# Substitutions in a minibinder against an HTH deoR-type domain

The target was an HTH deoR-type domain-containing protein from Enterobacterales.

Target sequence: MARMATMKASRCRQRVTGQGERLIRLTMALFYGQTISVRYIIRQFDVSPRTARRDLTHLAFVLESAGPHRWRLAPSLKP

Starting minibinder: EVIEKAIKFLEKPKKRKLVDDKAYQMGKILIAIYKQWQEEGIEDLFTKENQLLFIREFLEFLYKMSKNEELKKLAKDFFEEIKELLQ

Predicted structure:
Amino acid sequence: MARMATMKASRCRQRVTGQGERLIRLTMALFYGQTISVRYIIRQFDVSPRTARRDLTHLAFVLESAGPHRWRLAPSLKP
Amino acid sequence: EVIEKAIKFLEKPKKRKLVDDKAYQMGKILIAIYKQWQEEGIEDLFTKENQLLFIREFLEFLYKMSKNEELKKLAKDFFEEIKELLQ
Repeated sequence: MARMATMKASRCRQRVTGQGERLIRLTMALFYGQTISVRYIIRQFDVSPRTARRDLTHLAFVLESAGPHRWRLAPSLKP
Repeated sequence: EVIEKAIKFLEKPKKRKLVDDKAYQMGKILIAIYKQWQEEGIEDLFTKENQLLFIREFLEFLYKMSKNEELKKLAKDFFEEIKELLQ
């Protein structure tokens, strides 16, 4: 009984999103027209601010500014 | 290997109609981005699980965003084919 509640929390966290998966999903969000930010990454993947900033660094070559602290897919796109 | 199948999938359509499809063009860019990460050595992307995730998202993007019915059908058919690899 108590195990079900613990398992539910663990299972939500057990969909642990590795770096590769986060990068793929963030790229798809950008391709669907979304903007992203550190806050977006933290909320979407339940990661630390440091991890979210690191993800943005790996995406920088496809990003352009969409306002303060926000980014969208760069129109020209080719690094 | 999975990426090479995606490349061949994009080359399958022999019709010029796909050249004008924006989703098709963006799909080619998406593959180029994935290859760039491989060259940068982002090792997590090389797992079987993440390669299959990439192909799944790539095909779903084509299916959802293409205005070409032939491309949508090919994407759907290829997606069903790879579903068995996910077990």

Every structure and binding effect described here was computed, not measured.

## Helices 3 and 4 against the target

The first mutant was M26H+W37F+K64V. Binder M26 had rested on target F31 and binder K64 on target Y32, while binder W37 lay against target L23, L59 and F61 and hydrogen-bonded to the H58 backbone. For predicted binding, the combination was beneficial, and it became the baseline. All three replacements kept their packing partners, and binder I33 gained target T27. The lost tryptophan hydrogen bond appeared dispensable, though no single substitution could be credited.

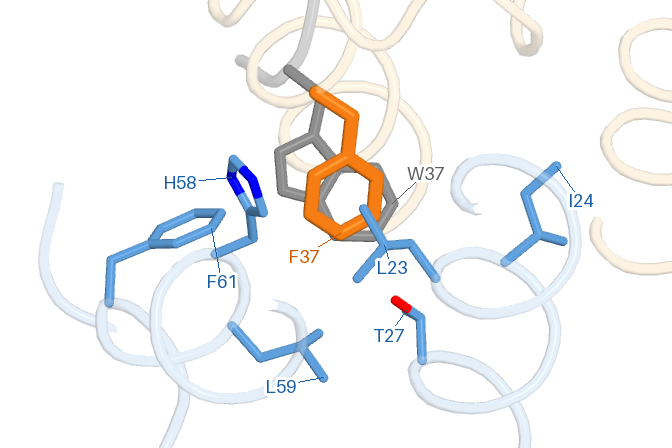
W37F beside target L23, L59 and F61, with the old side chain gray, the new one orange and target residues blue. In every panel, a dashed line is a polar contact in that particular model; some don't hold up in repeat predictions, and the text doesn't count them.

D44Y+N50F+F61N changed a loop aspartate hydrogen-bonded to the backbone of target Q19 and G20, and two helix 4 residues: N50 on target E21, and F61 on target M28, F31 and Y32. The modelled association was far weaker than the baseline's. No reliable pose emerged, so the damage could not be located.

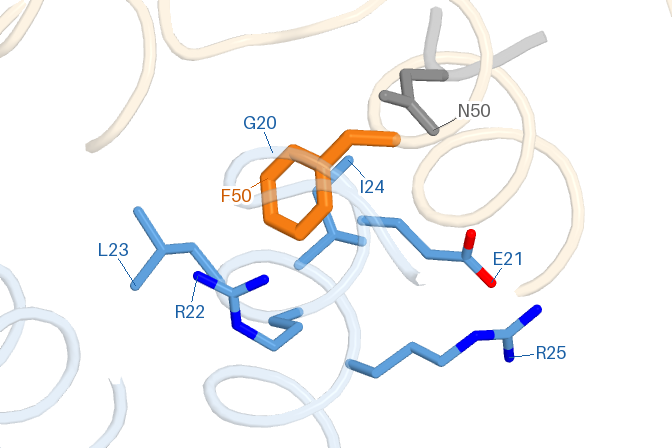
N50F near target G20, E21 and I24, with the mutant overlaid on the baseline pose.

In I33K+L53V+E57Y, the isoleucine had touched target T27, F31, F61 and V62, the leucine target E21, I24 and R25, and the glutamate target M28. Predicted affinity fell steeply. The binder could not be placed with confidence, plausibly because a charged lysine had entered a largely nonpolar patch.

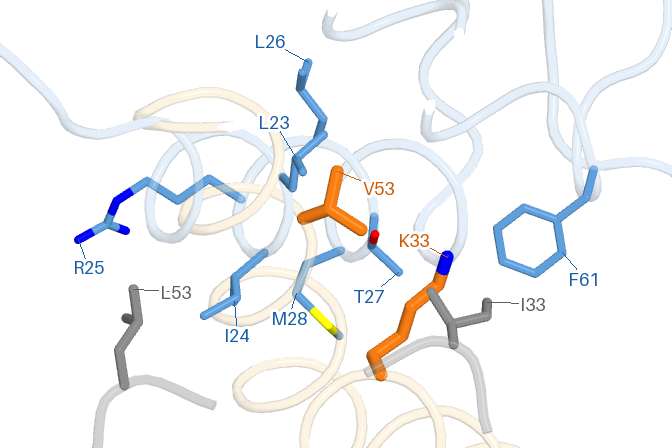
I33K and L53V overlaid on the baseline pose, near target I24, T27 and F61.

E40S+N50R replaced a helix 3 glutamate hydrogen-bonded to target H58 and the asparagine on target E21. In computed binding, this mutant greatly underperformed the baseline. The arginine formed a salt bridge with target E21, the serine only grazed target H58, and binder D44 lost its hydrogen bond to target Q19. These modest changes did not readily explain so large a drop.

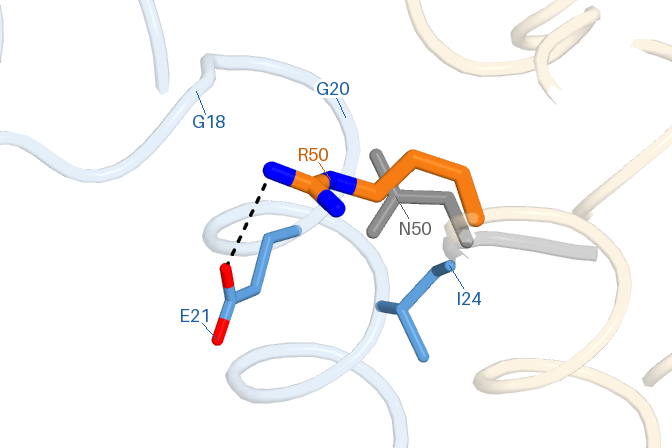
N50R beside target G18, G20, E21 and I24.

Q36Y+E57I+E60V altered residues that lay, respectively, on target F61, on M28 and at the fringe of Y32. The set was predicted to harm binding. Each replacement kept its neighbour, while binder N50 gained target I24 and binder E40 lost its hydrogen bond to target H58. Removing two acidic groups facing an arginine-rich target may have contributed.

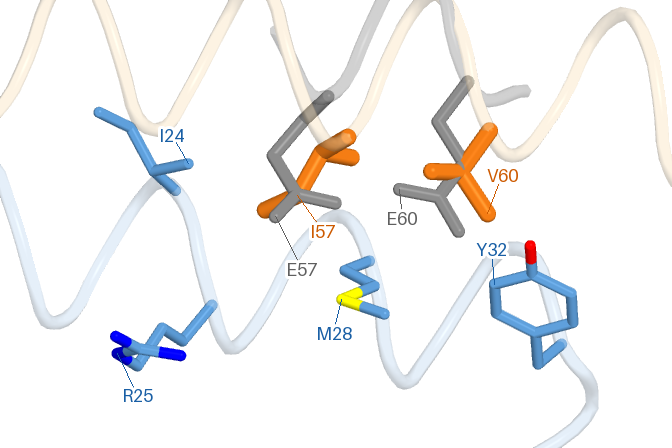
E57I and E60V with target I24, R25, M28 and Y32.

## The aromatic patch and the connecting loop

H26Y+I29Q changed two helix 3 residues on target F31, the isoleucine also reaching target L77. The modelled association was about as strong as in the baseline, which was retained. Both new side chains touched target P79, but only the tyrosine held on to F31. The gains may have offset the lost isoleucine packing.

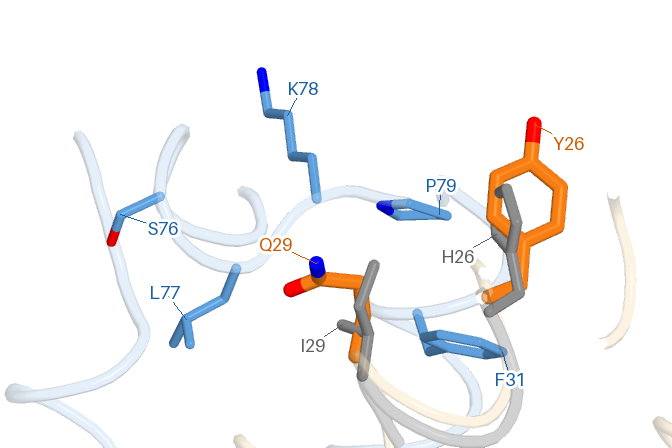
H26Y and I29Q near target F31, L77 and P79, with the old binder overlaid on the new pose.

In I42Y+L53I+I82M, the binder's loop residue I42 had nestled against target Q19, L23 and H58, and its L53 against target E21, I24 and R25. Its I82, in helix 5, had no lasting partner on the target. Expected affinity dropped sharply. The tyrosine hydrogen-bonded to target H58 but left Q19, and the new isoleucine missed target R25, suggesting that the added bond could not make up for a poorer fit.

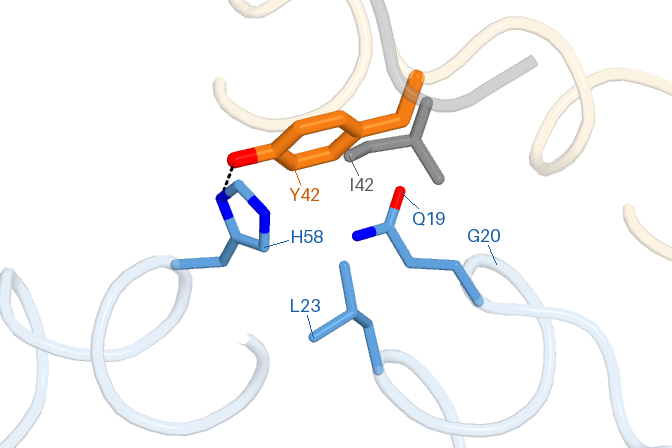
I42Y among target Q19, G20, L23 and H58.

D44P+E60W+F61Y replaced the aspartate bonded to the target backbone, a glutamate skimming target Y32, and the phenylalanine on target M28, F31 and Y32. Predicted binding fell far short of the baseline. The tyrosine kept those partners and the tryptophan stayed peripheral. Binder H26 and F54 gained packing, but binder L30 lost target M28 and binder N50 lost target E21. Proline could not reproduce the aspartate's hydrogen bonds, which was one likely cost.

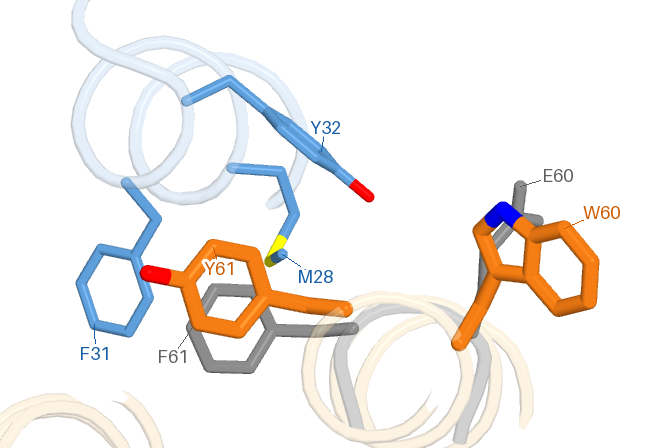
F61Y and E60W beside target M28, F31 and Y32.

H26M+I42F restored methionine where histidine touched target F31, and changed the loop isoleucine on target Q19, L23 and H58. For computed binding, the pair was very harmful. No convincing pose was found. Since the starting design had accommodated methionine, the bulkier ring at binder position 42 was the likelier cause.

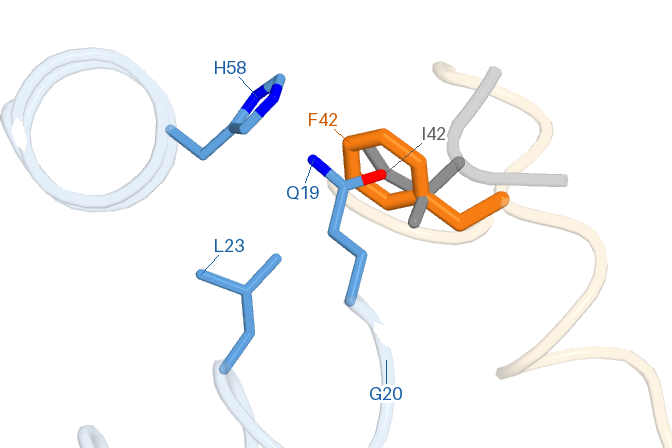
I42F with target Q19, G20, L23 and H58.

I42Y+E60K changed that same isoleucine, along with the glutamate at the edge of target Y32. The predicted association was much weaker than the baseline's. The tyrosine kept all the isoleucine's partners and hydrogen-bonded to target H58, while the lysine hardly met the target. Contacts alone did not explain the result, but a third loss with a ring here suggested limited room beside the loop.

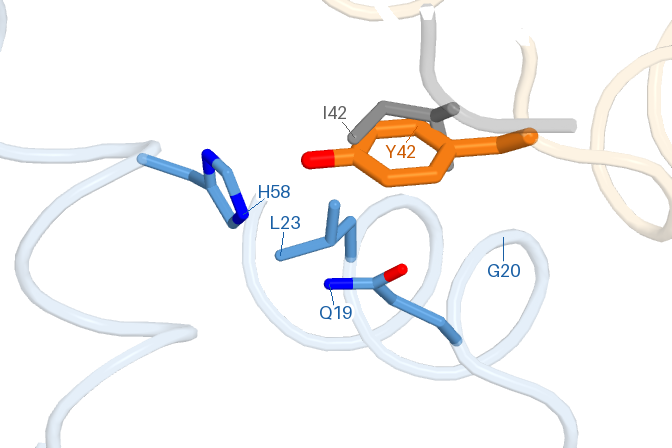
I42Y against target Q19, G20, L23 and H58.

In I29V+F37D+N50L, the isoleucine had touched target F31 and L77, the phenylalanine target L23, L59 and F61, and the asparagine target E21. Modelled affinity went far down. There was no trustworthy pose, and the cost of burying aspartate among hydrophobic side chains seemed the most natural explanation.

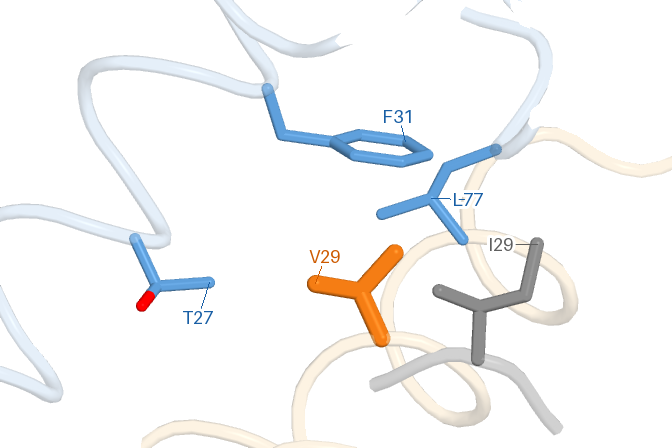
I29V near target T27, F31 and L77.

D44T+F54I+F61V changed the aspartate bonded to target Q19 and G20, a phenylalanine brushing target I24, and the one spanning target M28, F31 and Y32. The mutant was predicted to bind far less well than the baseline. The threonine kept the bond to target G20 and the isoleucine settled on target I24, but the valine reached only target F31, and binder L30 lost target M28. Uncovering that patch probably outweighed the packing gained elsewhere.

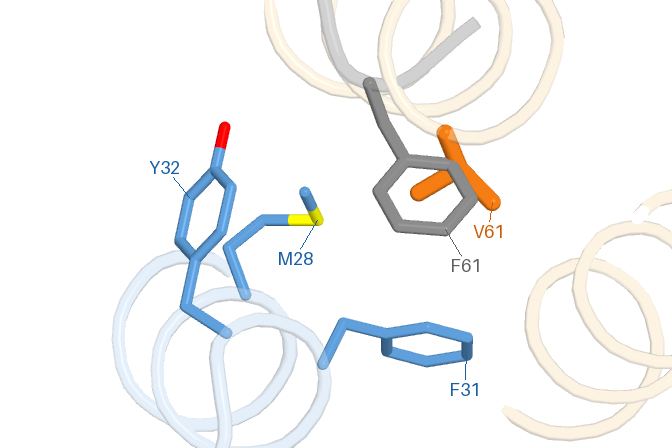
F61V facing target M28, F31 and Y32.

## The hydrophobic surfaces around target F61 and F31

F37L+E40R replaced the helix 3 ring on target L23, L59 and F61 and the glutamate hydrogen-bonded to target H58. The pair benefited predicted binding and became the new baseline. The leucine retained target L59 and F61, and the arginine also lay against that F61. Binder N50 shifted from target E21 to I24. Arginine's long, cationic side chain suits an aromatic neighbour and may have complemented the smaller leucine, although neither was tried alone. The hydrogen bonds to target H58 and Q19 both disappeared, so neither seemed essential.

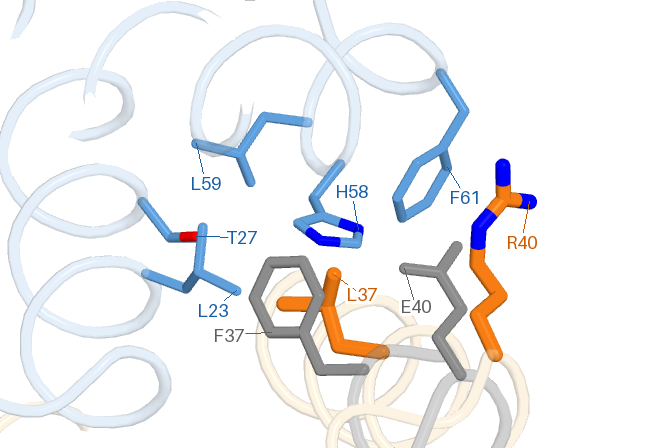
F37L and E40R beside target L23, H58, L59 and F61.

In Q25W+H26E+F61W, the glutamine had touched target P79, the histidine target F31 and P79, and the phenylalanine target M28, F31 and Y32. The computed association was weaker than in the new baseline. Binder W61 kept its packing and added hydrogen bonds with target F31 and Y32. Binder W25 and E26 touched target P79, but binder positions 26 and 29 both lost target F31, which may have cost more than the new bonds returned.

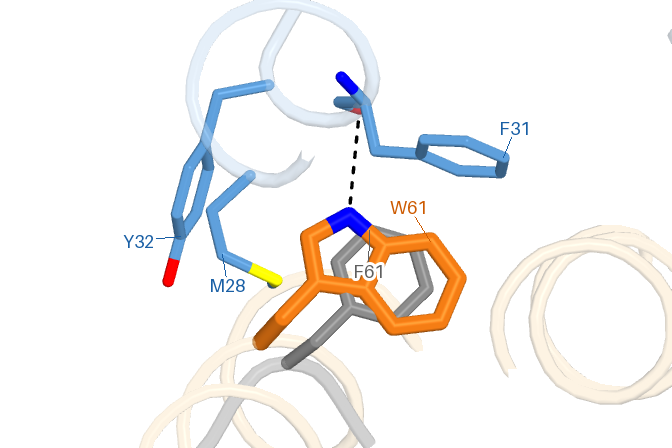
F61W against target M28, F31 and Y32.

Q36M+F61M replaced the glutamine on the target's F61 and the binder's own F61, which covered target M28, F31 and Y32. Predicted affinity fell markedly. Binder M36 kept its partner, but binder M61 held only target M28. Binder Q25 also left target P79, and a salt bridge from binder E57 to target R25 was lost. A flexible methionine was probably a poor stand-in for a broad ring.

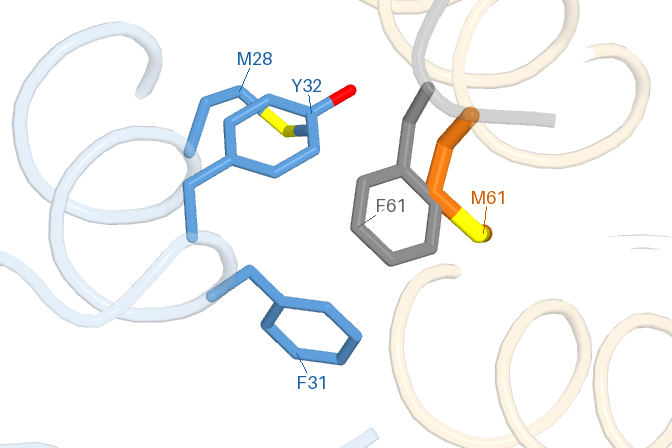
F61M beside target M28, F31 and Y32.

In D44S+N50K+E57I, the aspartate had hydrogen-bonded to target G20, the asparagine had touched target G20 and I24, and the glutamate had paired with target R25 while resting on M28. Modelled binding greatly underperformed the baseline. No dependable pose remained. Losing two negative charges and adding a positive one may have been unfavourable against this basic target.

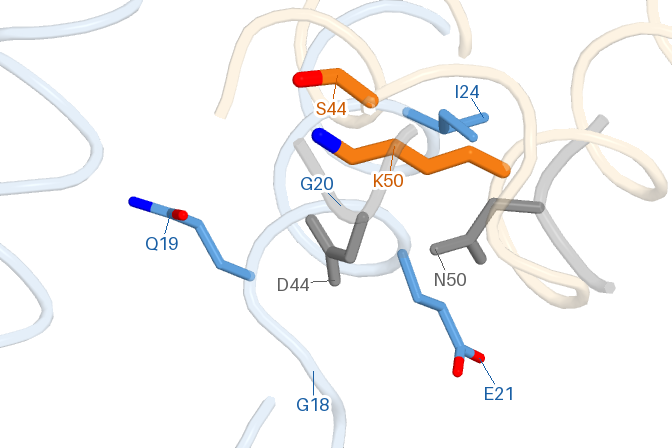
D44S and N50K near target Q19, G20, E21 and I24, overlaid on the baseline pose.

H26M+L37F+K48R changed the histidine on target F31 and P79, the leucine on target L59 and F61, and a helix 4 lysine with no persistent target contact. The set was predicted to be harmful to binding. The methionine lost target P79, the phenylalanine regained target L23, and the arginine stayed unengaged. Binder D44, F54 and M65 all gained contacts, so the contacts offered no clear reason for the decline.

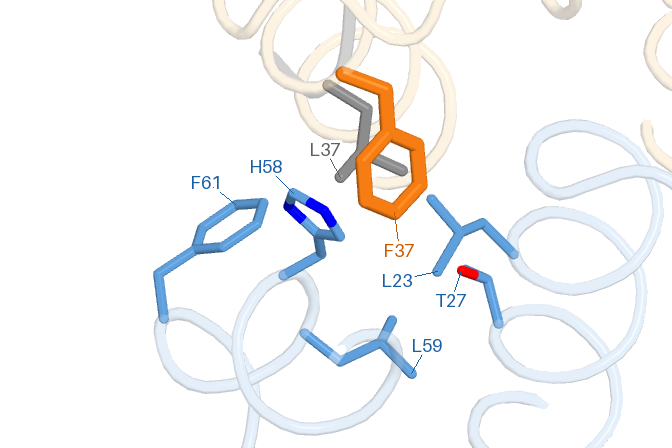
L37F among target L23, T27, H58, L59 and F61.

## The interface as a whole

The best design was the F37L+E40R mutant, carrying M26H+W37L+E40R+K64V relative to the start. It was predicted to bind far better than the starting minibinder, with a confidently modelled interface.

Final sequence: EVIEKAIKFLEKPKKRKLVDDKAYQHGKILIAIYKQLQERGIEDLFTKENQLLFIREFLEFLYVMSKNEELKKLAKDFFEEIKELLQ

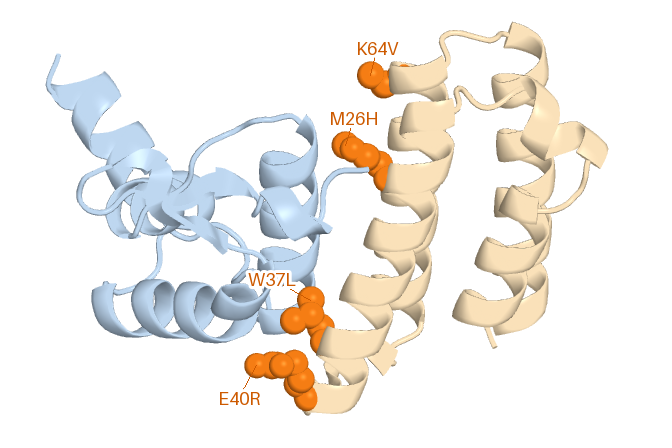
The final complex, with the target pale blue, the binder pale orange and side chains that differ from the start as orange spheres.

The predictions favoured a mostly hydrophobic face built from two binder helices and their connecting loop. On helix 3, aliphatic I29, L30 and I33 gathered around target F31, and leucine at binder position 37 with arginine at 40 was the best pairing tried against target L59 and F61. On helix 4, they favoured phenylalanine at 61 across target M28, F31 and Y32, leucine at 53 over target I24, and glutamate at 57 beside target R25. In the loop, they favoured isoleucine at 42 and aspartate at 44 to meet the target's G20 backbone. Binder H26 and V64 occupied edges that had tolerated change.

The predictions argued against charges at binder positions 33 and 37, aromatic rings at 42, and replacement of binder D44, N50, L53, E57 or F61, although each of these lessons came from combined substitutions. Added hydrogen bonds or salt bridges did not by themselves signal tighter predicted binding; a well-fitted nonpolar surface appeared to matter more.